Side-chain requirements for an antibody Fv against an Anaerococcus helix-turn-helix protein

A lysine near the end of a helix marked the binding site on the target, a DNA-binding helix-turn-helix protein from Anaerococcus. Beyond it lay a short loop, and a second loop, distant in sequence, brought a glutamate and a phenylalanine to the same interface. No experimental measurements were used, and all structures and binding effects described here were computational predictions.

The target sequence was: MKDRIKKIRKTLGLSGEKFGENIGLKRSSISQLETGTNNPTDQVIKSICLAYNVNENWLRTGNGEMFIETKDSFLDSISKQFNLEELDVKILESYIDLPPEKRQVIKDYLKSLNK

The starting Fv was: VH: QVQLVQSGAEVKKPGASVKVSCKASGYTFTSYLISWVRQAPGQGLEWMGVIMGSGSTLYAQKLQGRVTMTTDTSTSTAYMELRSLRSDDTAVYYCARVSYTGMDVWGQGTTVTVSS VL: DIQMTQSPSSLSASVGDRVTITCRASEDIDDYLSWYQQKPGKAPKLLIYAADSLRTGVPSRFSGSGSGTDFTLTISSLQPEDFATYYCQQTLQPHTFGQGTKLEIK

This is the structural model for those sequences.
């Protein structure tokens, strides 16, 4: 895990200080994580993944890809949290992919169904 | 094998736009960044910008407002569009994969010539 | 932006010579420094990353040293295939390249 944290930072071209700023950690805390002096908590792991769009399974195990798209990360999190079916996820993805004006058409239709 | 294959040479007039493609193969596209670098005839390398795994971009200040970098993950392809072309935009344009080691894989280059 | 200055701009040497190229950063970049080799008509090729780490497959006659602001690329015994232009690059975002050093074989 420590090596993968360092690889994220180096790939993004960030100093330890800048890497830590987006996840609420000081430079020294980043150094301790990257040397293995401290193990990251679940909260720190999730913070890294959210801030830098990192695949949590890859960070924890090395399996899979380093980065995932923000949309895919969001949809995966919601699907797991609410136990969504495949169709539910596809509906959400399709809606997110619509331009704002087309989303407004759907909103207006849904408003017309409420009295 | 890991490679980046770029679109062919372009000849453009001043004021036009150019869009260069960079198709990746042999690796997982979303696990690396793509950067664009250009080189005018007889000159050194000039960094143009980078597109990150999130889709976020960072452009060279000199090119801000004239350049757009995008990706299509379904085709593992990166794109660089440069608008309002000038004669001093004549260069070879490279895409490069960025890892923790730096720009470890480069495309073959795309020559863009801007002339009246 | 961080400026990278290479020295010398050009250099002539003979096969077997020890060659040294330097790169200076305008501010402390720690070990965020890579070296590239570019031959005419070809894309650059990564030689060294993190100031002193040799990329797999690069001949051991190439070495890098330095940290902070002053960096050196050394070729311990110059070979005919080593004539090229060499670039340093600082790898904090935004990236910047040195102006290049042209190495010519006598």
């Amino acid at each position: 895990m420590k090596d993968r944290i360092k690889k994220i930072r180096k790939t993004l071209g960030l100093s330890g200080e800048k890497f830590g700023e987006n996840i609420g950690l000081k430079r020294s805390s980043i150094s301790q994580l990257e040397t293995g002096t401290n193990n990251p908590t679940d909260q720190v792991i999730k913070s890294i993944c959210l801030a830098y769009n990192v695949n949590e399974n890859w960070l924890r195990t090395g399996n899979g890809e380093m980065f995932i798209e923000t949309k895919d990360s969001f949809l995966d999190s919601i699907s797991k949290q609410f136990n969504l079916e495949e169709l539910d996820v596809k509906i959400l993805e399709s809606y997110i992919d619509l331009p704002p004006e087309k989303r407004q058409v759907i909103k207006d239709y849904l408003k017309s169904l409420n009295k | 094998q890991v490679q980046l294959v770029q679109s062919g040479a372009e000849v453009k007039k001043p004021g036009a736009s150019v869009k260069v493609s960079c198709k990746a193969s042999g690796y997982t596209f979303t696990s690396y960044l793509i950067s664009w670098v250009r080189q005018a005839p007889g000159q050194g390398l000039e960094w143009m910008g980078v597109i990150m795994g999130s889709g976020s971009t960072l452009y060279a200040q000199k090119l801000q407002g004239r350049v757009t970098m995008t990706t299509d993950t379904s085709t593992s392809t990166a794109y660089m569009e440069l608008r309002s072309l000038r004669s001093d935009d004549t260069a070879v344009y490279y895409c490069a994969r960025v890892s923790y080691t730096g720009m470890d894989v480069w495309g073959q280059g795309t020559t863009v010539t801007v002339s009246s | 932006d961080i400026q990278m200055t290479q020295s010398p701009s050009s250099l002539s040497a003979s096969v077997g010579d020890r060659v040294t190229i330097t790169c200076r950063a305008s501010e402390d970049i720690d070990d965020y420094l890579s070296w590239y080799q570019q031959k005419p008509g070809k894309a650059p090729k990564l030689l060294i990353y993190a100031a002193d780490s040799l990329r797999t497959g690069v001949p051991s006659r190439f070495s890098g040293s330095g940290s902070g602001t002053d960096f050196t690329l050394t070729i311990s015994s110059l070979q005919p295939e080593d004539f090229a232009t060499y670039y340093c690059q600082q790898t904090l975002q935004p990236h910047t390249f040195g102006q290049g050093t042209k190495l010519e074989i006598k």

Residues were numbered sequentially along each chain, not by an antibody scheme. Binder residues are marked heavy or light, and all others belong to the target.

In the starting model, heavy T28 and heavy S31 of CDR-H1 met E65, while heavy L33 lay against T11 and F67. Heavy Y100 of CDR-H3 rested on K7 and hydrogen-bonded through its backbone to T11. In CDR-L1, light D31 formed a salt bridge with K10, and light Y32 spanned R9, K10 and L14. Light L92 and light Q93 of CDR-L3 met the short loop at S15 and G13, respectively. This Fv was the first working design, and each variant was compared with the working design from which it was made.

(1) Light L92Q was predicted to strongly disfavor complex formation. The leucine had rested against S15, and with glutamine no reliable binding pose emerged. A polar amide was perhaps a poor substitute for a branched hydrocarbon against this loop, and leucine was retained.

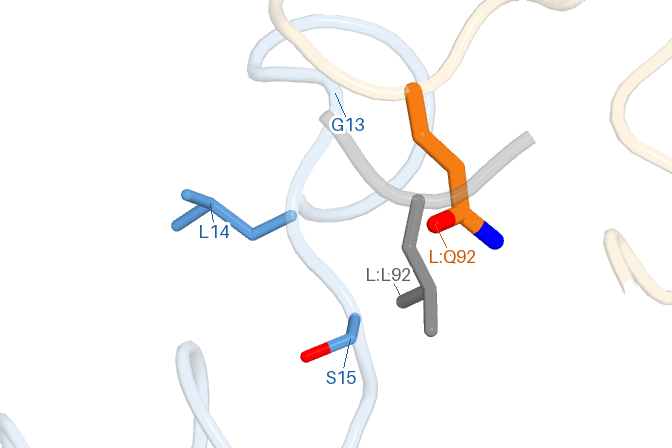
Light L92Q is shown with the old side chain in gray, the new one in orange, and target G13, L14 and S15 in blue. Each close-up shows one of several predicted models, with close polar atoms joined by dashes; the text goes by what most predictions agree on, which may be fewer bonds.

(2) Upon the replacement heavy S99L, the complex was predicted to form far less readily. This CDR-H3 serine had only grazed T11, yet the leucine variant could not be placed with confidence. A bulky nonpolar group may have disturbed the loop that presented heavy Y100 to the target helix. Serine was kept.

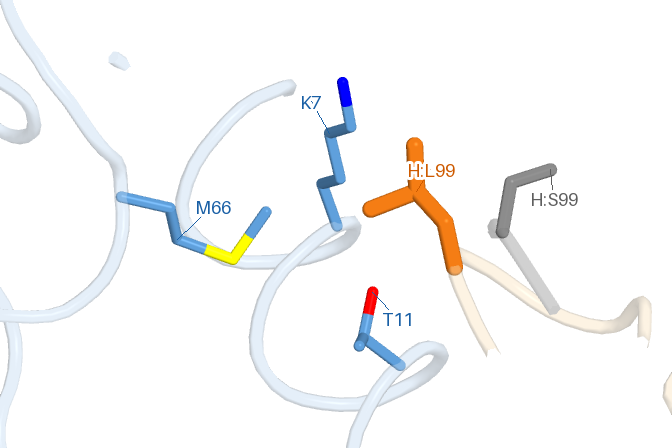
Heavy S99L is shown with target K7, T11 and M66.

(3) With heavy S99D in place, the working design was roughly matched as a predicted binder. Aspartate kept the marginal contact with T11 and also brushed K10, but formed no salt bridge with it. A short polar side chain thus seemed acceptable, although its charge brought no evident benefit and the replacement was not adopted.

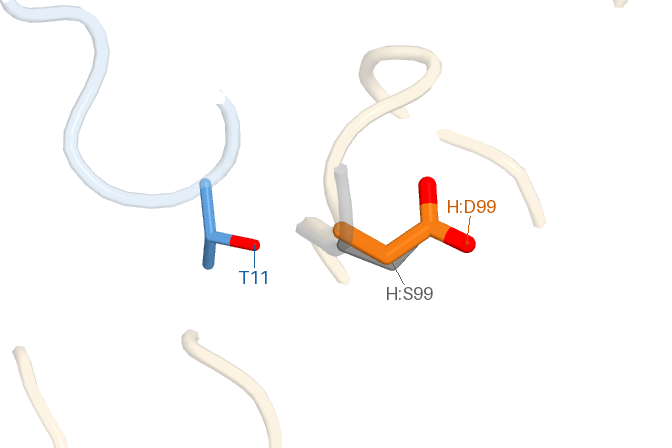
Heavy S99D is shown beside target T11.

(4) The binder was modified through heavy S99A, and its computed affinity fell. Alanine grazed T11 just as serine had, so the contacts did not explain the loss. Since aspartate had been tolerated, a side-chain oxygen may have helped to organize CDR-H3. The working design stood.

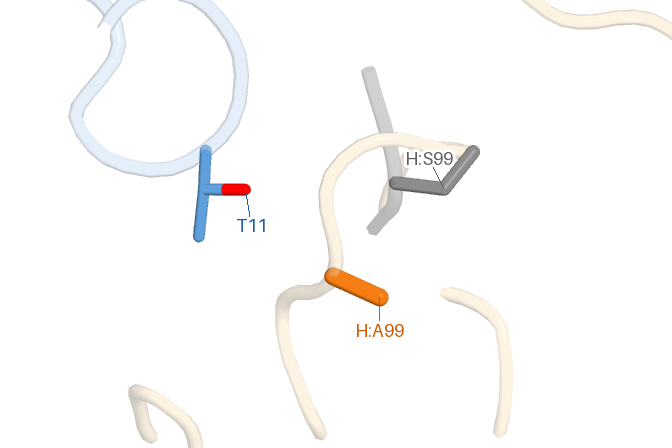
Heavy S99A is shown beside target T11.

(5) The outcome of heavy S99H was a large predicted destabilization of the complex. The light touch on T11 gave way to an uncertain pose, and the variant was discarded. Taken together, the results at this position suggested a need for both small size and polarity: histidine was probably too large, alanine lacked a polar group, and leucine was both bulky and nonpolar.

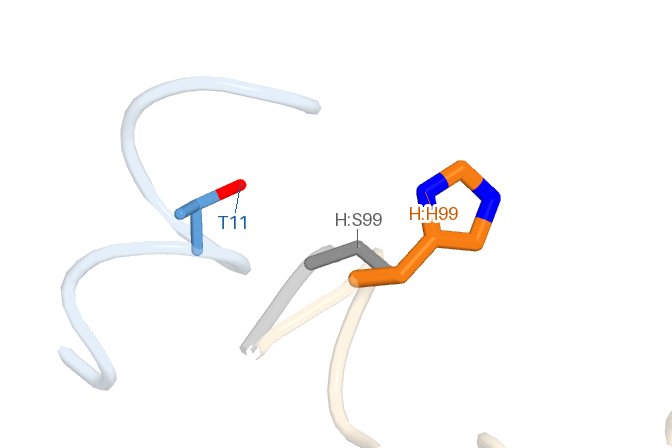
Heavy S99H is overlaid on the earlier design's pose, near target T11.

(6) Heavy S31Y yielded a binder expected to grip the target less firmly. The serine had hydrogen-bonded to E65 and to the backbone of M66, whereas the tyrosine variant had no dependable pose. Tyrosine also carries a hydroxyl, but its ring probably held that group too far out to serve the same partners. Serine remained.

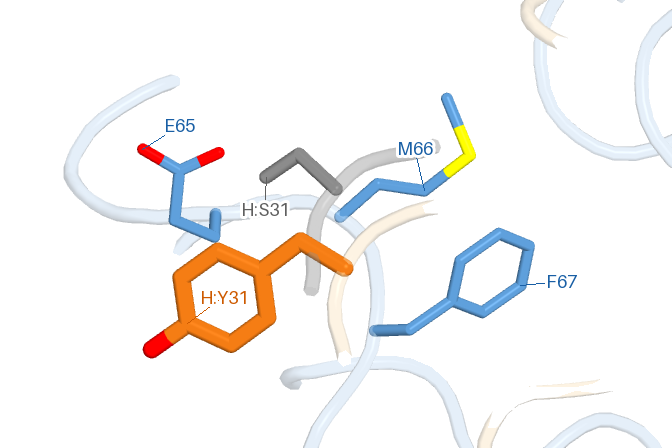
Heavy S31Y is shown with target E65, M66 and F67.

(7) Heavy L33I likely disfavored complex formation, by a wide computed margin. Leucine had linked the two parts of the site by contacting both T11 and F67, and its isomer left the pose unresolved. Isoleucine branches closer to the backbone, so shape appeared to matter here beyond hydrophobicity alone. The replacement was rejected.

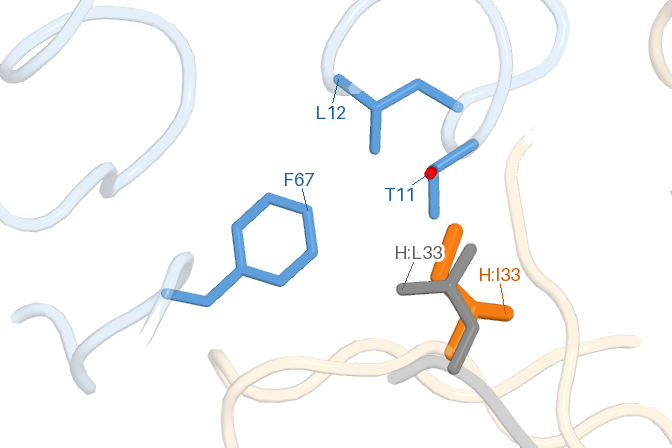
Heavy L33I is overlaid on the earlier design's pose, with target T11, L12 and F67.

(8) Upon the double replacement heavy T30Y/L33S, the modelled complex formed far less readily. Heavy T30 had only skimmed E65 and F67, while heavy L33 had supplied nonpolar packing that serine would struggle to reproduce. No trustworthy pose was obtained, and the loss could not be assigned to either change alone. Neither was kept.

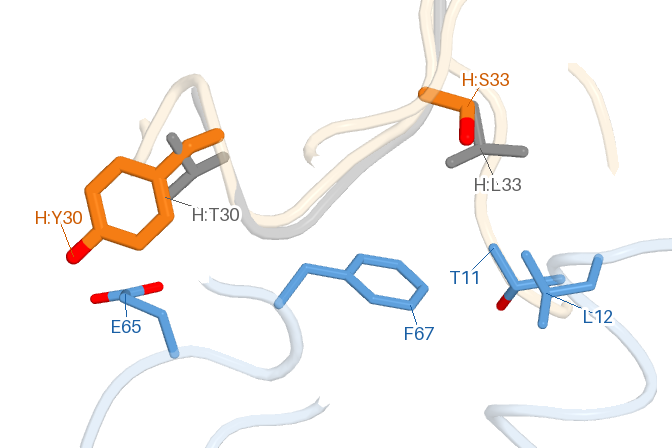
Heavy T30Y/L33S is overlaid on the earlier design's pose, with target T11, L12, E65 and F67.

(9) When light T91Y was introduced, the working design remained the better predicted binder. This CDR-L3 threonine had scarcely reached G13, and tyrosine made only glancing contacts with K10 and G13. Light Q93 gained a hydrogen bond to the backbone of L12, so the contacts offered no clear reason for the decline.

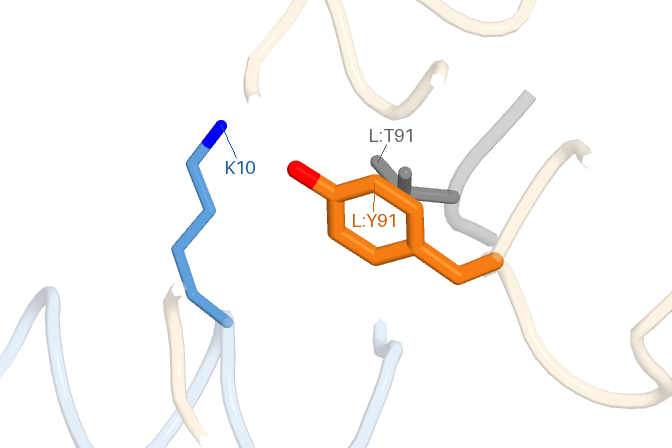
Light T91Y is shown beside target K10.

(10) The binder was modified through heavy T30R/M52F, and its predicted affinity rose. Where threonine had skimmed the second loop, arginine lay against E65 and E69, an acidic setting suited to a long, positively charged side chain. In CDR-H2, phenylalanine settled against the nonpolar L12, whereas methionine had made no lasting contact. Either change or both may have contributed, and the pair entered the working design.

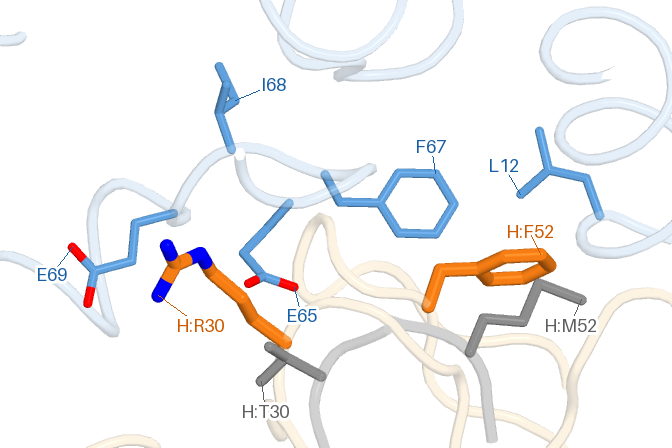
Heavy T30R/M52F is shown with target L12, E65, F67, I68 and E69.

(11) The outcome of light L92E was a severe destabilization of the modelled complex. As with glutamine, exchanging the leucine that lay on S15 left no well-defined pose. Because the neutral and charged replacements both fared badly, loss of nonpolar packing was a more plausible cause than charge alone. Leucine again stayed.

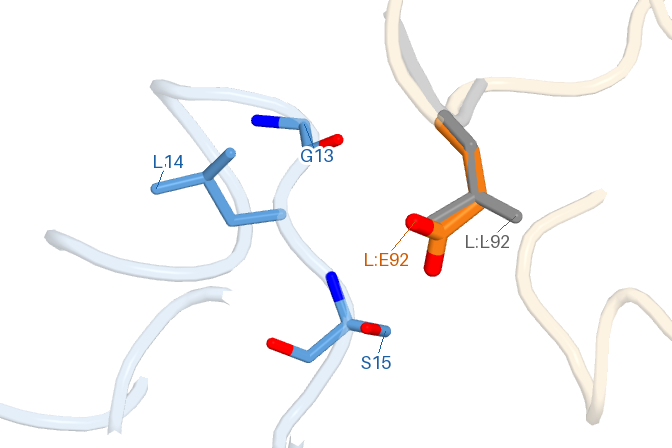
Light L92E is overlaid on the earlier design's pose, with target G13, L14 and S15.

(12) Heavy F52I yielded a binder predicted to grip the target about as firmly as the working design. Isoleucine did not maintain the contact with L12, and a hydrogen bond from heavy S74 to K80 also disappeared. Neither interaction therefore seemed essential, although phenylalanine was retained in the absence of a gain.

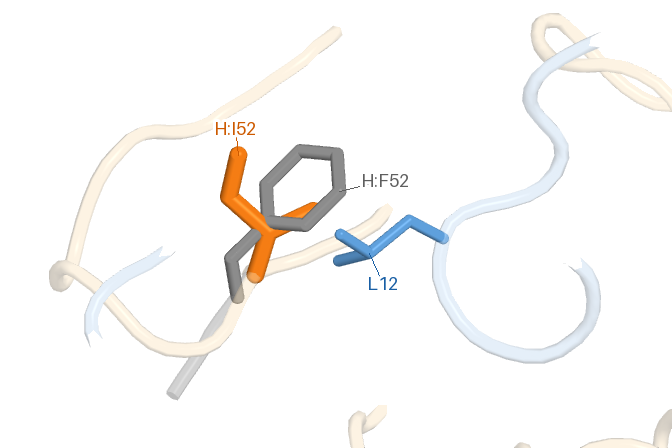
Heavy F52I is shown beside target L12.

(13) Heavy G55I was predicted to leave complex formation essentially unaffected. This CDR-H2 glycine had no persistent contact, while isoleucine reached T70 and heavy F52 exchanged its packing partner from L12 to F67. The added bulk apparently rearranged this part of the interface without strengthening it, and was not carried forward.

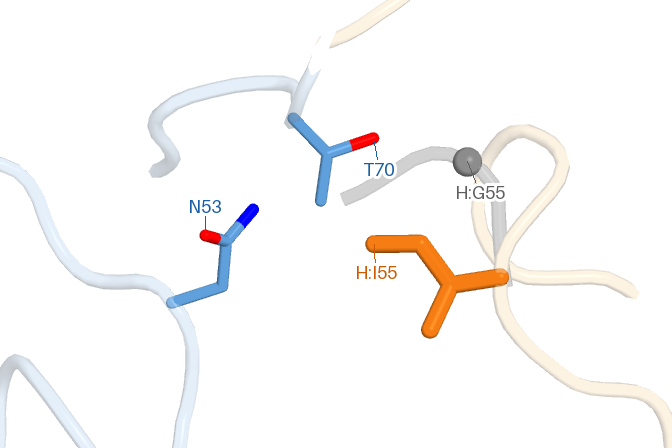
Heavy G55I is shown with target N53 and T70.

(14) Upon the replacement heavy T28S, the complex was predicted to form more readily. Serine preserved the hydrogen bond to E65 but gave up threonine's packing against it. Heavy R30 gained a salt bridge and a backbone hydrogen bond to E65, as well as a backbone-to-backbone hydrogen bond with F67. Meanwhile, heavy S31 lost its contacts with E65, and a close approach of like charges between heavy D72 and target D76 was relieved. Removing one methyl group may have let CDR-H1 settle more favorably around the glutamate. This variant became the working design.

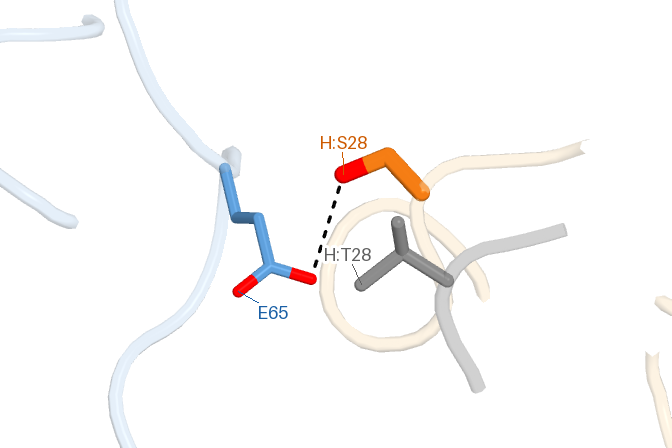
Heavy T28S is shown beside target E65.

(15) Heavy F29L/light D30L strongly disfavored complex formation in the predictions. Heavy F29 had bonded to E65 through its backbone, light D30 had no regular target partner, and the double variant could not be positioned reliably. A phenylalanine at this point in CDR-H1 commonly supports the loop from within, so its loss may have altered the loop's shape, but the light-chain change could also have been responsible. Both were set aside.

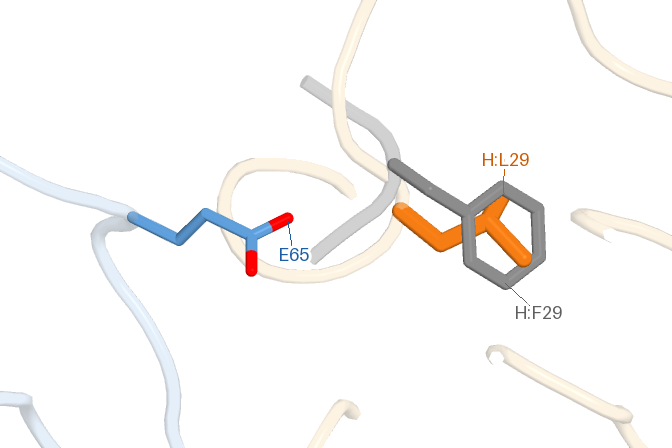
Heavy F29L is overlaid on the earlier design's pose, near target E65.

(16) With light Y32D in place, the working design was outperformed as a predicted binder. Tyrosine had hydrogen-bonded to R9 and the backbone of L14 while lying against K10 and L14. Aspartate engaged only K10, through packing and a salt bridge alongside that of light D31. Elsewhere, heavy S28 gained packing against E65, and heavy S54 lost a backbone hydrogen bond to T70. A second carboxylate at the lysine apparently outweighed the broader contacts of the ring, and the replacement was adopted.

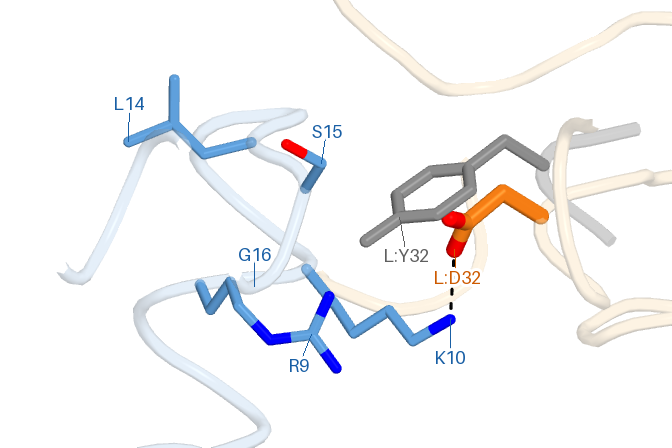
Light Y32D is shown with target R9, K10, L14, S15 and G16.

(17) The binder was modified through light H95K, and its computed affinity held about steady. This CDR-L3 histidine had made no sustained contact, and lysine only brushed G13. Heavy L33 gained packing against L12 and light Q93 bonded to the backbone of that residue, but these additions brought no clear advantage. Histidine was kept.

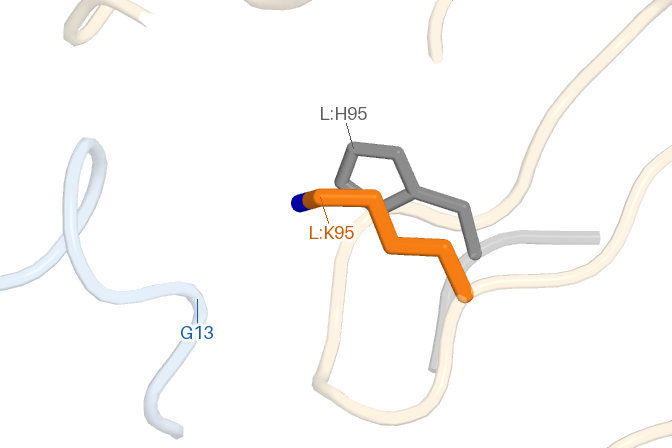
Light H95K is shown beside target G13.

(18) The outcome of heavy F52H/light L92F was a large predicted destabilization of the complex. Heavy F52 had contacted L12, and light L92 had covered L14 and S15, but the variant gave no credible pose. The earlier sensitivity of light L92 made it the likelier source, perhaps because a ring fitted poorly against the loop. The two changes were not separated, however, and neither was retained.

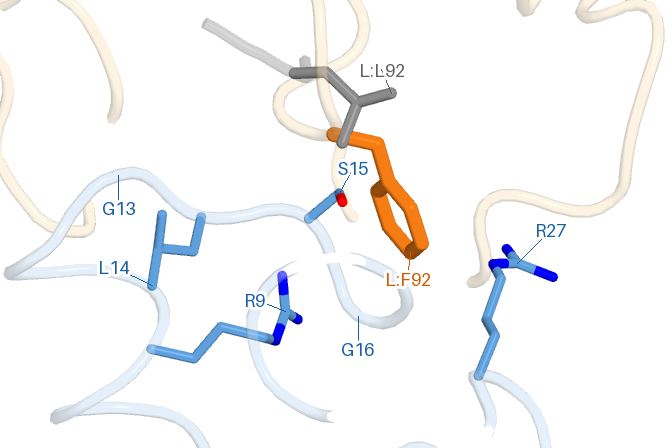
Light L92F is shown with target R9, G13, L14, S15, G16 and R27.

The best design overall combined heavy T28S/T30R/M52F with light Y32D. It was predicted to bind far better than the starting Fv, and its interface was modelled with moderate confidence.

Its sequence was: VH: QVQLVQSGAEVKKPGASVKVSCKASGYSFRSYLISWVRQAPGQGLEWMGVIFGSGSTLYAQKLQGRVTMTTDTSTSTAYMELRSLRSDDTAVYYCARVSYTGMDVWGQGTTVTVSS VL: DIQMTQSPSSLSASVGDRVTITCRASEDIDDDLSWYQQKPGKAPKLLIYAADSLRTGVPSRFSGSGSGTDFTLTISSLQPEDFATYYCQQTLQPHTFGQGTKLEIK

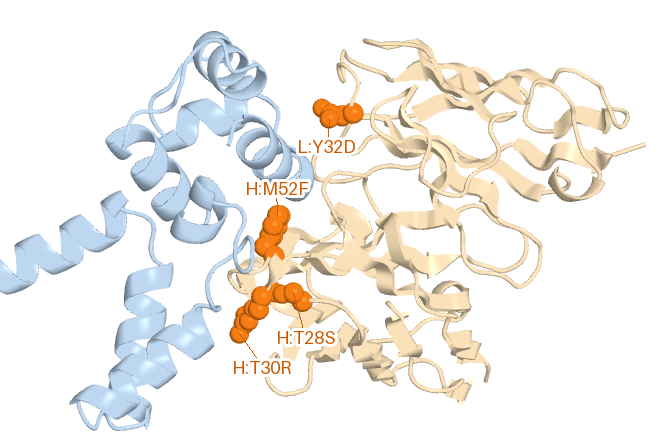
The whole final complex is shown with the target in pale blue, the binder in pale orange, and the side chains that differ from the start as orange spheres.

Against this target, the predictions favored complementary charge in both parts of the site. K10 was best met by paired aspartates, light D31 and light D32. The loop bearing E65 and E69 suited small hydroxyl side chains at heavy S28 and heavy S31, together with the basic heavy R30, whose benefit was seen only in combination with heavy F52. The interface also rested on leucine at heavy L33 against T11 and at light L92 against L14 and S15. Heavy Y100 and light Q93 supplied packing and backbone hydrogen bonds, although neither was varied. Heavy position 52 accepted phenylalanine or isoleucine, and heavy position 99 a small polar residue. The predictions argued against polar replacements of light L92, even a change in branching at heavy L33, tyrosine at heavy position 31 or light position 91, and bulky or nonpolar side chains at heavy position 99.